User: The target is the RNA-binding protein YhbY from Escherichia coli: MNLSTKQKQHLKGLAHPLKPVVLLGSNGLTEGVLAEIEQALEHHELIKVKIATEDRETKTLIVEAIVRETGACNVQVIGKTLVLYRPTKERKISLPR

The starting antibody Fv, numbered sequentially along each chain, is: VH: QVQLQESGPGLVKPSETLSLTCTVSGFPISNEFIHWVRQAPGKGLEWLGVISGSGATKYNTPFTSRLTISVDTSKNQFSLKLSSVTAADTAVYYCARFRILGGDHWGQGTLVTVSS VL: EIVLTQSPDFQSVTPKEKVTITCRASQSVDKNLHWYQQKPDQSPKLLIKHAKTLQSGIPSRFSGSGSGTDFTLTINSLEAEDAATYYCQQDNKFPYTFGQGTKLEIK

Computed backbone of the complex, before any changes:
């Protein structure tokens, strides 16, 4: 899914006070971690995932894998934190036009 | 109907560059991860590296100085180049689609022999 | 890097017997361990993903178990068609690694 710059900026503002709800340690993306991300997206639509890897290349691949598997939008990556957005049928978060 | 097919020359001279192509069909490559794995005759499987459809890569440590994996999305193709080859690089080379949890589709493999 | 050590390297087996293959990781891979079957002159075939999840089209006589560092592939009643080499593979951390393989032959 594609978000406009305005929509991403809105989501970044909403995400700023949030704490990560899923943490990936030194382990890669597992089936269990992916299930946690799925459940959090269904609950919150907008979440933070912390990816604790020192390797920039590995972080990039993990971020892309999460986006592929969940269909969520990558709103932002700052340091070790990925901000993900995926609307539900309830559309709990309103996006600007 | 997902298909991967390796192609390239079967014989490469020592010190030259091994070049292989993996042609894919049945899925959009922009969202996938293609891995290269090789198997020396009578030996086990060795992971070489991965590329995403966006071009992000990771290589196995022994190959970081010699290996280049690339993607051409307009041709639905992934490529592998291994420079400065020796007889130790003689192997069957596979490309495979790895979803996060294991490689579920593999090409048929192509034998590359390094010999004078 | 994470080293996967399989046992045994080779086993000659009578049909209908139970076969157990182990894979030991040098450090925890959680459940990020997968099992492949490879017959001569063929590509590897994914049997079991994520330690225990049997892939579609794989006979139910195959099962997997374990987590962390110790994993087992079991063939409960060996068929002649199961003669092959079996590999474990981890994707918990880069670089991805394979076990050295276990070759099963029919007596």
């Amino acid at each position: 899914m594609n978000l406009s710059t305005k929509q991403k900026q809105h989501l970044k503002g909403l995400a700023h006070p949030l704490k990560p709800v899923v943490l990936l340690g030194s382990n890669g993306l597992t089936e269990g971690v992916l299930a946690e991300i799925e459940q959090a997206l269904e609950h919150h639509e907008l979440i933070k995932v912390k990816i604790a890897t020192e390797d920039r290349e590995t972080k990039t691949l993990i971020v892309e894998a999460i986006v592929r598997e969940t269909g969520a939008c990558n709103v932002q990556v700052i340091g070790k934190t990925l901000v993900l957005y995926r609307p539900t049928k309830e559309r709990k978060i309103s996006l600007p036009r | 109907q997902v298909q991967l097919q390796e192609s390239g020359p079967g014989l490469v001279k020592p010190s030259e560059t091994l070049s292989l192509t993996c042609t894919v069909s049945g899925f959009p490559i922009s969202n996938e991860f293609i891995h290269w794995v090789r198997q020396a005759p009578g030996k086990g499987l060795e992971w070489l590296g991965v590329i995403s459809g966006s071009g992000a890569t990771k290589y196995n440590t022994p190959f970081t100085s010699r290996l280049t994996i690339s993607v051409d999305t307009s041709k639905n193709q992934f490529s592998l180049k291994l420079s400065s080859v020796t007889a130790a690089d003689t192997a069957v080379y596979y490309c495979a689609r790895f979803r996060i949890l294991g490689g579920d589709h593999w090409g048929q493999g192509t034998l590359v022999t390094v010999s004078s | 890097e994470i080293v996967l050590t399989q046992s045994p390297d080779f086993q000659s087996v009578t049909p209908k017997e139970k076969v157990t293959i182990t894979c030991r990781a040098s450090q925890s891979v959680d459940k990020n361990l997968h099992w492949y079957q490879q017959k001569p002159d063929q590509s590897p075939k994914l049997l079991i993903k994520h330690a225990k999840t049997l892939q579609s089209g794989i006979p139910s006589r195959f099962s997997g178990s374990g987590s962390g560092t110790d994993f087992t592939l079991t063939i409960n009643s060996l068929e002649a068609e199961d003669a092959a080499t079996y590999y474990c593979q981890q994707d918990n951390k880069f670089p991805y690694t394979f076990g050295q393989g276990t070759k099963l032959e029919i007596k």

Expert: Every structure and outcome here is predicted, and none is measured.

User: With H: and L: marking heavy- and light-chain residues and target residues left unprefixed, assess whether H:E32D/H:F33L/L:V29I damages binding.

Expert: It does; predicted binding suffers. In CDR-H1, H:F33 lies against L61, E64, A65 and R68 on a target helix, while the smaller leucine reaches only A65. H:D32 keeps the salt bridge to R68, and L:29 has no steady contact either way. Lost packing is a plausible cause, though the three substitutions are not separated.

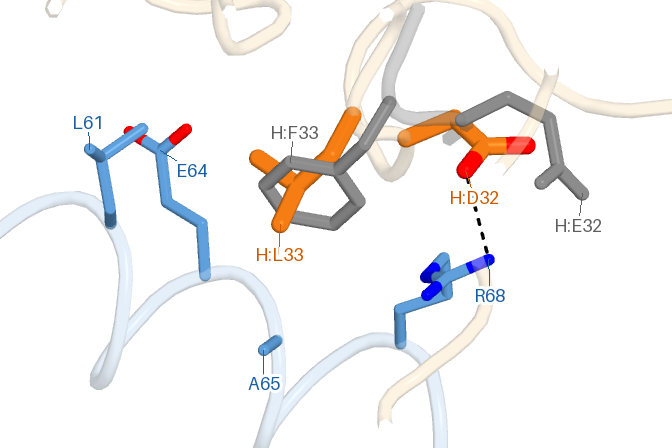
H:F33L and H:E32D beside L61, E64, A65 and R68, with old side chains gray, new ones orange and target residues blue. The close-ups each come from a single predicted structure, whose polar contacts are dashed; the discussion ignores those that don't recur across predictions.

User: Is the H:F33D/H:S52Y/H:S54Y variant a gain or a loss for binding, in your view?

Expert: A large predicted loss, with no reliable placement of the antibody. In the reference, still the starting design, both CDR-H2 serines hydrogen-bond to E64. Tyrosines may crowd that spot, while aspartate at H:33 would bring a negative charge near the same glutamate.

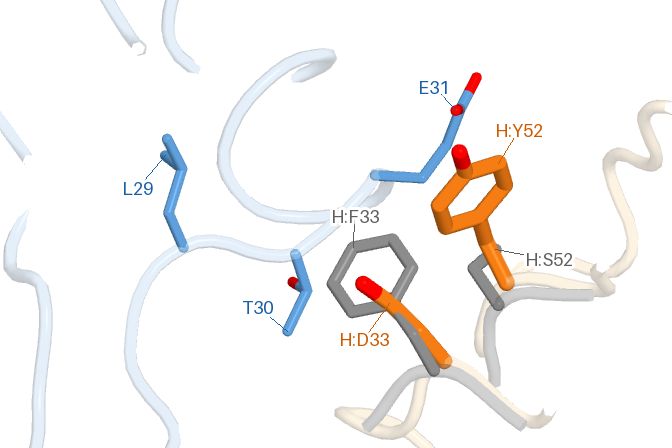
H:F33D and H:S52Y with L29, T30 and E31, the old binder laid onto the new pose.

User: L:K93N: keep or toss, binding-wise?

Expert: Toss; modelled binding worsens. This CDR-L3 residue trades packing against S26 for packing and a hydrogen bond with N27. Meanwhile L:N92 stops packing against N27 and L:H50 loses its hydrogen bond to E31, which may outweigh the contacts gained.

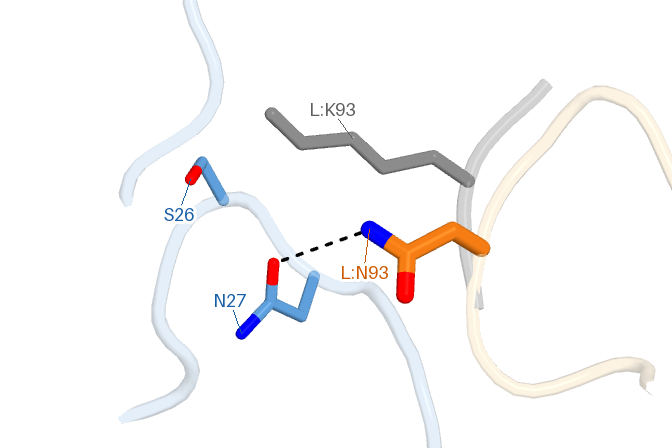
L:K93N beside S26 and N27.

User: Assess whether H:F33H damages binding to the target.

Expert: It doesn't; predicted binding improves, and this becomes the reference. Histidine gives up some of phenylalanine's packing but stays against L61 and adds a hydrogen bond to E64. The backbone of H:T57 also gains a bond to E57. A polar ring seems to suit a patch where a leucine sits beside a carboxylate.

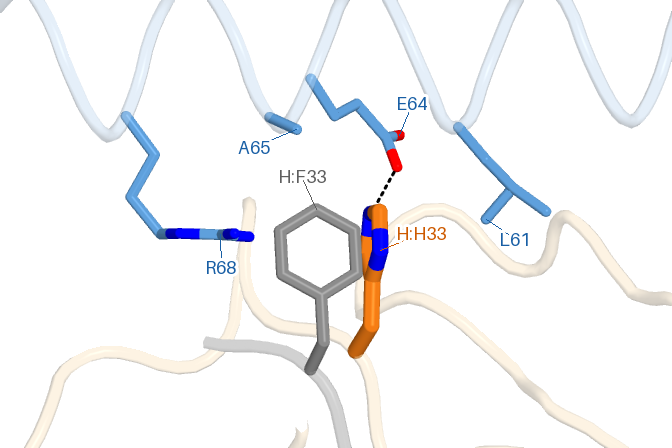
H:F33H beside L61, E64, A65 and R68.

User: On this reference, is L:K93N a gain or a loss?

Expert: Seemingly neither; the prediction is a wash, and the reference stays. Asparagine replaces a glancing contact with S26 by a hydrogen bond to N27. Packing is lost between L:N92 and N27 and between L:F94 and T58, perhaps cancelling the benefit.

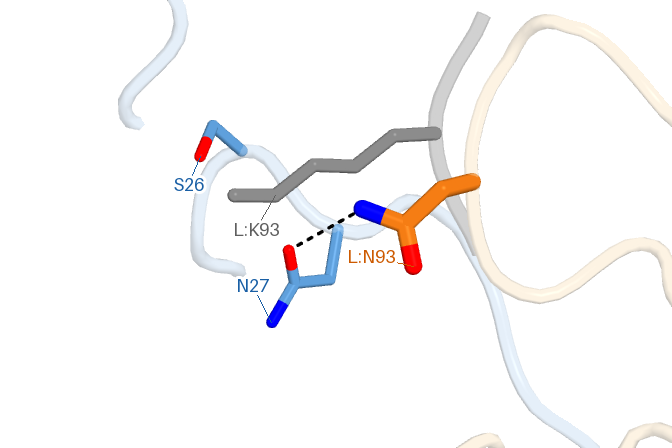
L:K93N with S26 and N27.

User: L:N32S/L:N92L/L:K93N: keep or toss?

Expert: Keep; computed binding improves, and all three enter the reference. L:L92 retains the packing against N27 and the backbone-to-backbone bond with G28, while L:N93 both packs against N27 and hydrogen-bonds to it. L:32 only grazes the target before and after. Since L:K93N alone is neutral here, the gain appears to need at least one of its companions. Leucine may help both CDR-L3 residues rest against the target loop together.

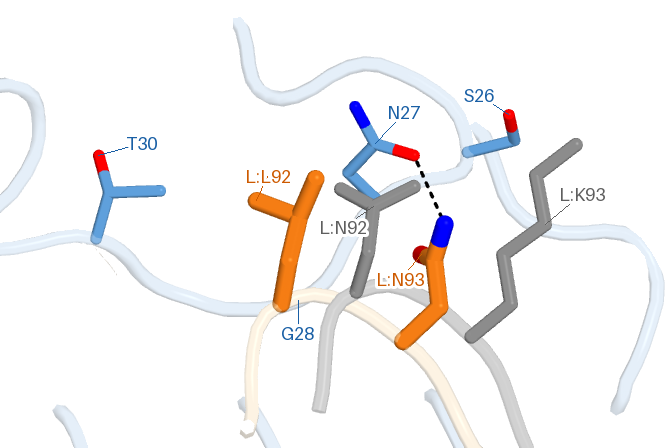
L:N92L and L:K93N beside S26, N27, G28 and T30.

User: Assess whether H:H33T/H:T57S/L:N93Q damages binding.

Expert: It doesn't; predicted binding is stable, and the reference stays. Threonine at H:33 loses the bond to E64, but H:S57 keeps the backbone bond to E57 and L:Q93 still bonds to N27. A salt bridge gained between H:E32 and R68 may help compensate.

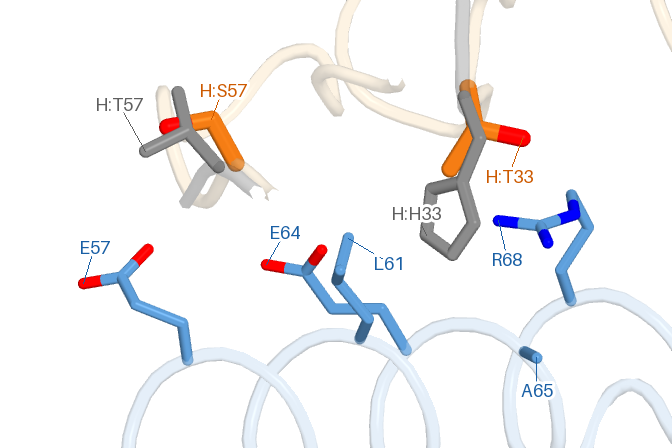
H:H33T and H:T57S beside E57, L61, E64, A65 and R68.

User: Is H:T57S/H:K58H/L:N93Q a gain or a loss?

Expert: Neither, by the prediction, so it is not carried forward. Histidine at H:58 gives up lysine's salt bridge to D55, and L:Q93 only brushes S26 and N27. H:S57 adds a second hydrogen bond to E57, possibly offsetting those losses.

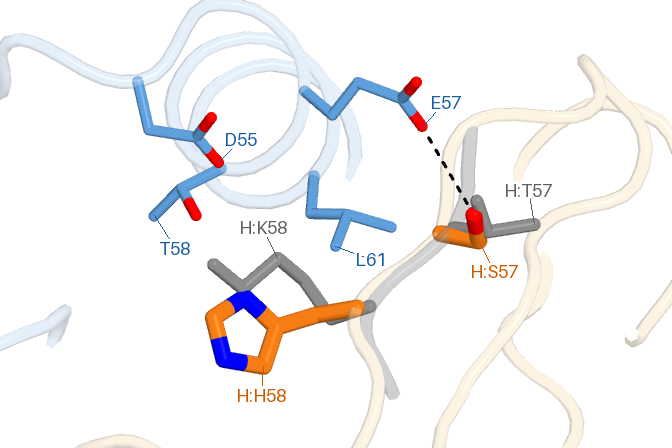
H:K58H and H:T57S beside D55, E57, T58 and L61.

User: L:N93S: keep or toss, binding-wise?

Expert: Either. Modelled binding is unaffected, and the reference keeps asparagine. The shorter serine loses both contacts with N27, while in CDR-H3, H:R99 gains a salt bridge and H:I100 a backbone bond to E69. The bond from L:93 to N27 appears dispensable.

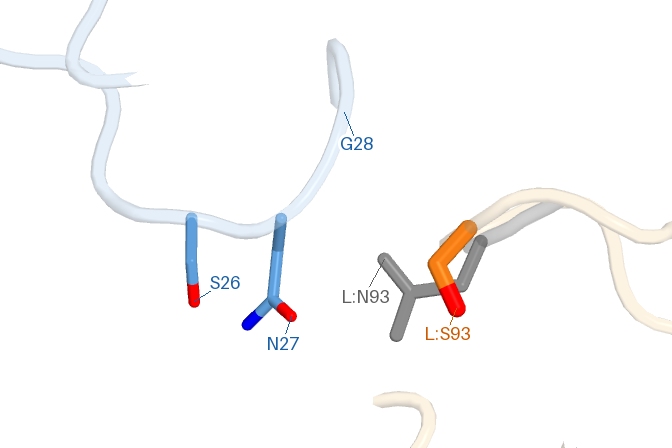
L:N93S beside S26, N27 and G28.

User: Assess whether H:H33R/H:G55H/H:T57K damages binding.

Expert: It does; predicted binding suffers badly. Arginine at H:33 bonds to the backbone of L61, but loses histidine's packing there and its bond to E64, and puts a positive charge near R68. H:55 still skims E57, and H:57 keeps its backbone bond. That makes arginine the likeliest cause, although no variant isolates it.

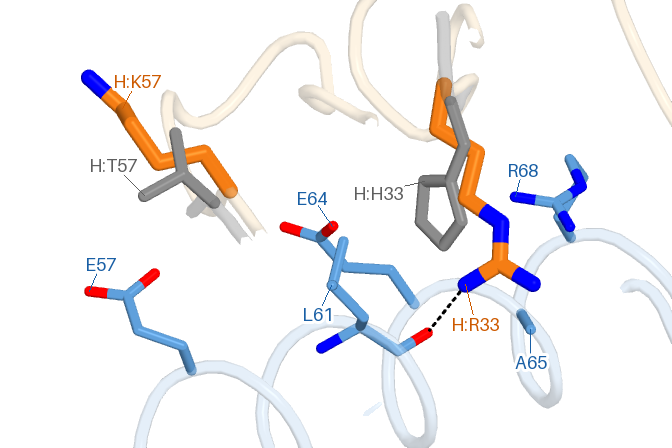
H:H33R and H:T57K beside E57, L61, E64, A65 and R68.

User: Is H:S52D/L:H50P/L:L92T a gain or a loss, in your view?

Expert: Seemingly a large loss, with no dependable pose predicted. Aspartate replaces a serine that bonds to E64, so it may repel that glutamate. Proline removes the CDR-L2 histidine that packs against and bonds to E31, and threonine replaces the leucine next to N27. Their shares of the damage are unknown.

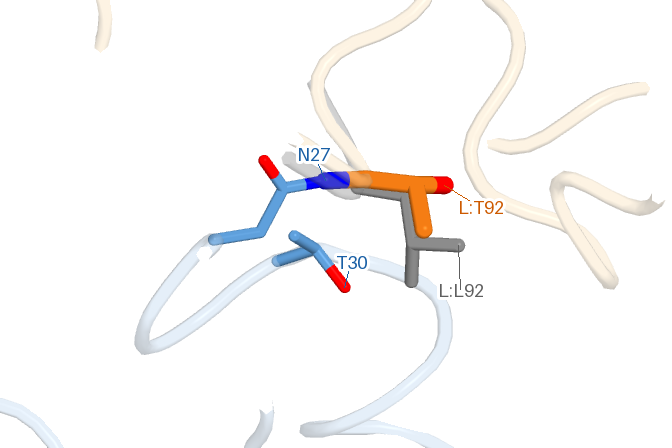
L:L92T with N27 and T30, the old binder laid onto the new pose.

User: H:E32Q/H:G55H/L:L92T: keep or toss?

Expert: Either. Computed binding is about the same, and the reference stands. H:32 and H:55 remain marginal contacts for R68 and E57, respectively. L:T92 still packs against N27 but loses the backbone bond to G28, and L:N93 loses its bond to N27. New polar contacts from H:R99 and H:I100 to E69 may balance this.

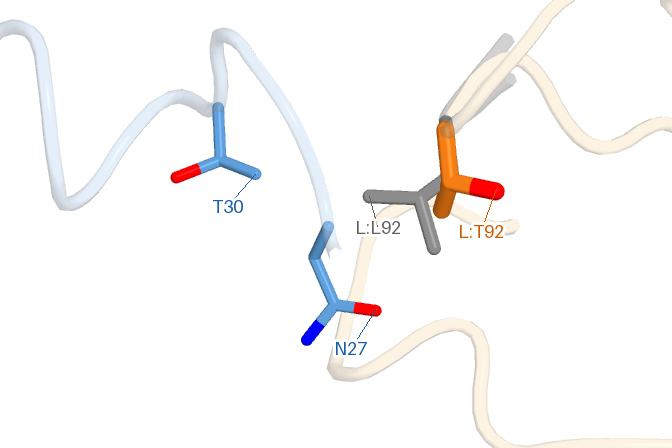
L:L92T beside N27 and T30.

User: Assess whether L:D30S damages binding.

Expert: It doesn't; binding is expected to hold steady, and the reference is unchanged. Neither side chain at this CDR-L1 position makes a lasting target contact, which probably explains the tolerance. L:N93 shifts its hydrogen bond from N27 to the backbone of G28.

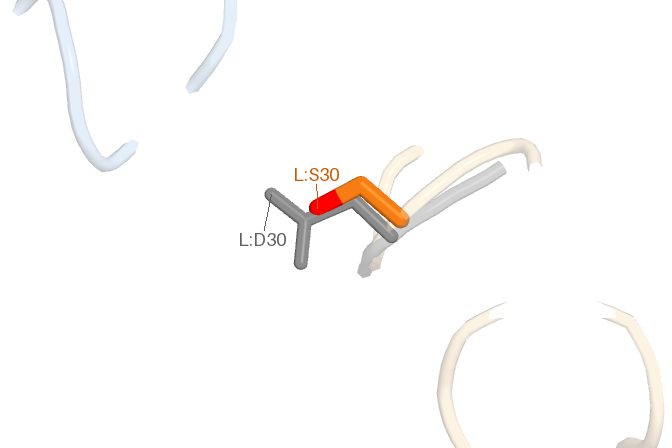
L:D30S, with no target residue close enough to draw.

User: Is L:N93T a gain or a loss?

Expert: A predicted wash, so asparagine stays. Threonine keeps the packing against N27 without the hydrogen bond. As with serine, this suggests the bond adds little overall.

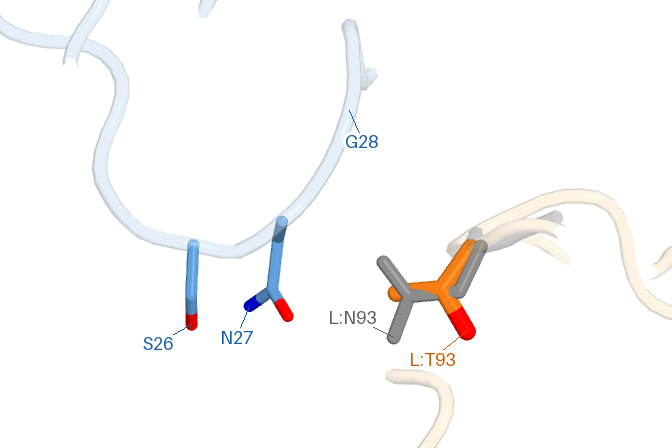
L:N93T beside S26, N27 and G28.

User: H:S52L: keep or toss, binding-wise?

Expert: Toss; predicted binding worsens sharply, and the pose becomes uncertain. Leucine cannot make serine's hydrogen bond to E64 and is bulkier, so the site probably needs a small polar side chain. This fits the losses in the variants carrying tyrosine or aspartate here, though size and bonding are not separated.

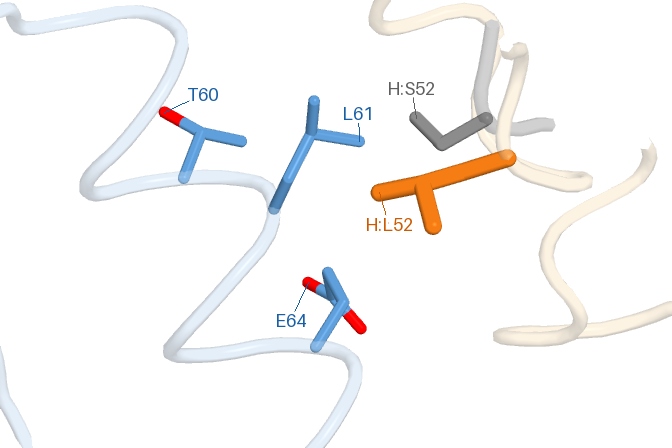
H:S52L beside T60, L61 and E64.

User: Assess whether H:G103P damages binding.

Expert: It doesn't; modelled binding improves, and proline joins the reference. Neither residue has a steady target contact, so the effect looks indirect. Nearby, H:I100 gains packing against E31 and exchanges packing against E69 for a backbone bond to it, while H:E32 gains a salt bridge to R68. Proline restricts the backbone far more than glycine and may hold CDR-H3 in a favorable shape.

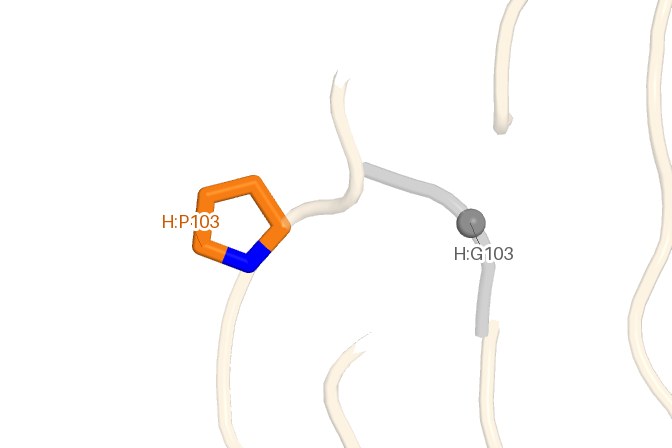
H:G103P, the old binder laid onto the new pose, with no target residue close enough to draw.

User: Is H:N31W/H:S54K/H:L101N a gain or a loss?

Expert: Seemingly neither; predicted binding is level, and the reference stays. Tryptophan at H:31 extends the packing from E64 to V67 and R68. However, lysine at H:54 loses the bond to E64, and asparagine at H:101 loses the packing against L34. The backbone bonds from H:31 to R68 and H:101 to E69 survive, and the side-chain effects may cancel.

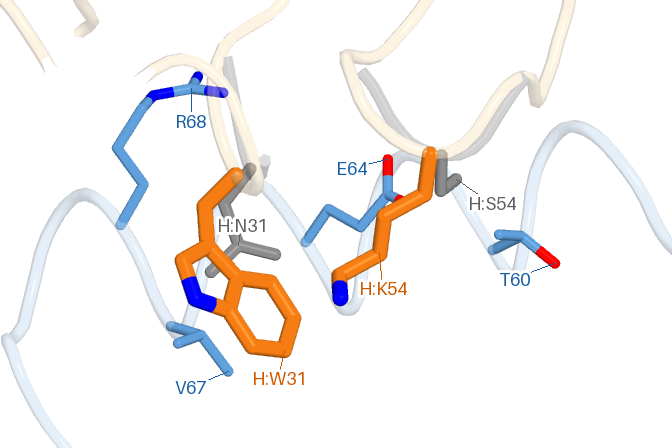
H:N31W and H:S54K beside T60, E64, V67 and R68.

User: H:V50W: keep or toss?

Expert: Toss; computed binding is far worse, and no trustworthy pose emerges. This CDR-H2 valine only grazes L61, so lost contacts hardly explain the result. The much larger tryptophan may displace neighboring binding loops.

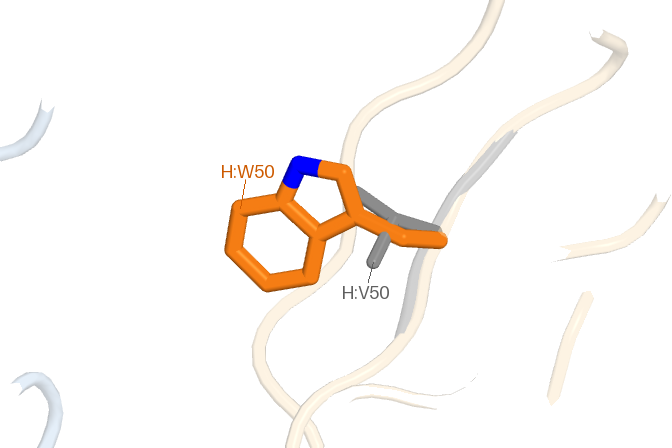
H:V50W, the old binder laid onto the new pose, with no target residue close enough to draw.

User: Which design ranks best overall?

Expert: The one carrying H:F33H/H:G103P/L:N32S/L:N92L/L:K93N. It is predicted to bind far better than the start, with a confidently modelled interface.

Its sequence is: VH: QVQLQESGPGLVKPSETLSLTCTVSGFPISNEHIHWVRQAPGKGLEWLGVISGSGATKYNTPFTSRLTISVDTSKNQFSLKLSSVTAADTAVYYCARFRILGPDHWGQGTLVTVSS VL: EIVLTQSPDFQSVTPKEKVTITCRASQSVDKSLHWYQQKPDQSPKLLIKHAKTLQSGIPSRFSGSGSGTDFTLTINSLEAEDAATYYCQQDLNFPYTFGQGTKLEIK

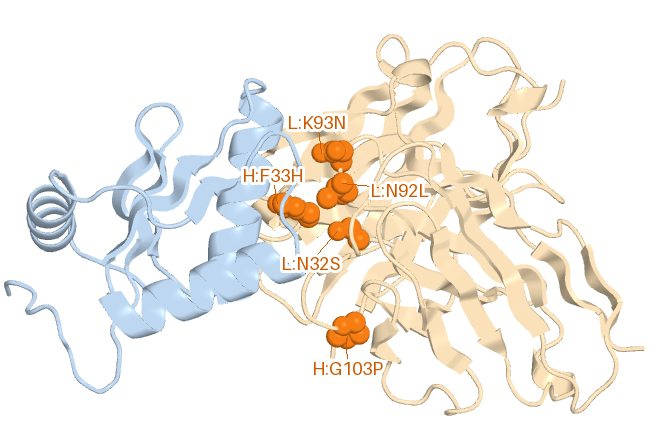
The whole final complex, with the target pale blue, the binder pale orange and side chains that differ from the start as orange spheres.

User: What does this target want from a binder?

Expert: The predictions favor compact hydrogen-bonding groups around E64: serine at H:52 above all, accompanied by serine at H:54 and histidine at H:33, which also covers L61 and A65. On either side, acidic H:E32 pairs with R68 and basic H:K58 with D55, although variants replacing them can hold level.

Hydrophobic side chains carry much of the rest. H:I100 lies against L29, E31 and L34, H:L101 against L34, and both bond to E69 through their backbones, perhaps steadied by proline at H:103. In the light chain, L:F94 covers T58 and L61, L:H50 meets E31, and L:L92 and L:N93 engage N27 and G28, with L:93 accepting several neutral polar side chains.

The predictions disfavor bulk at H:50 and H:52. They also argue against charge at H:33, which faces both E64 and R68, and against an acid at H:52, though that evidence comes only from combined substitutions.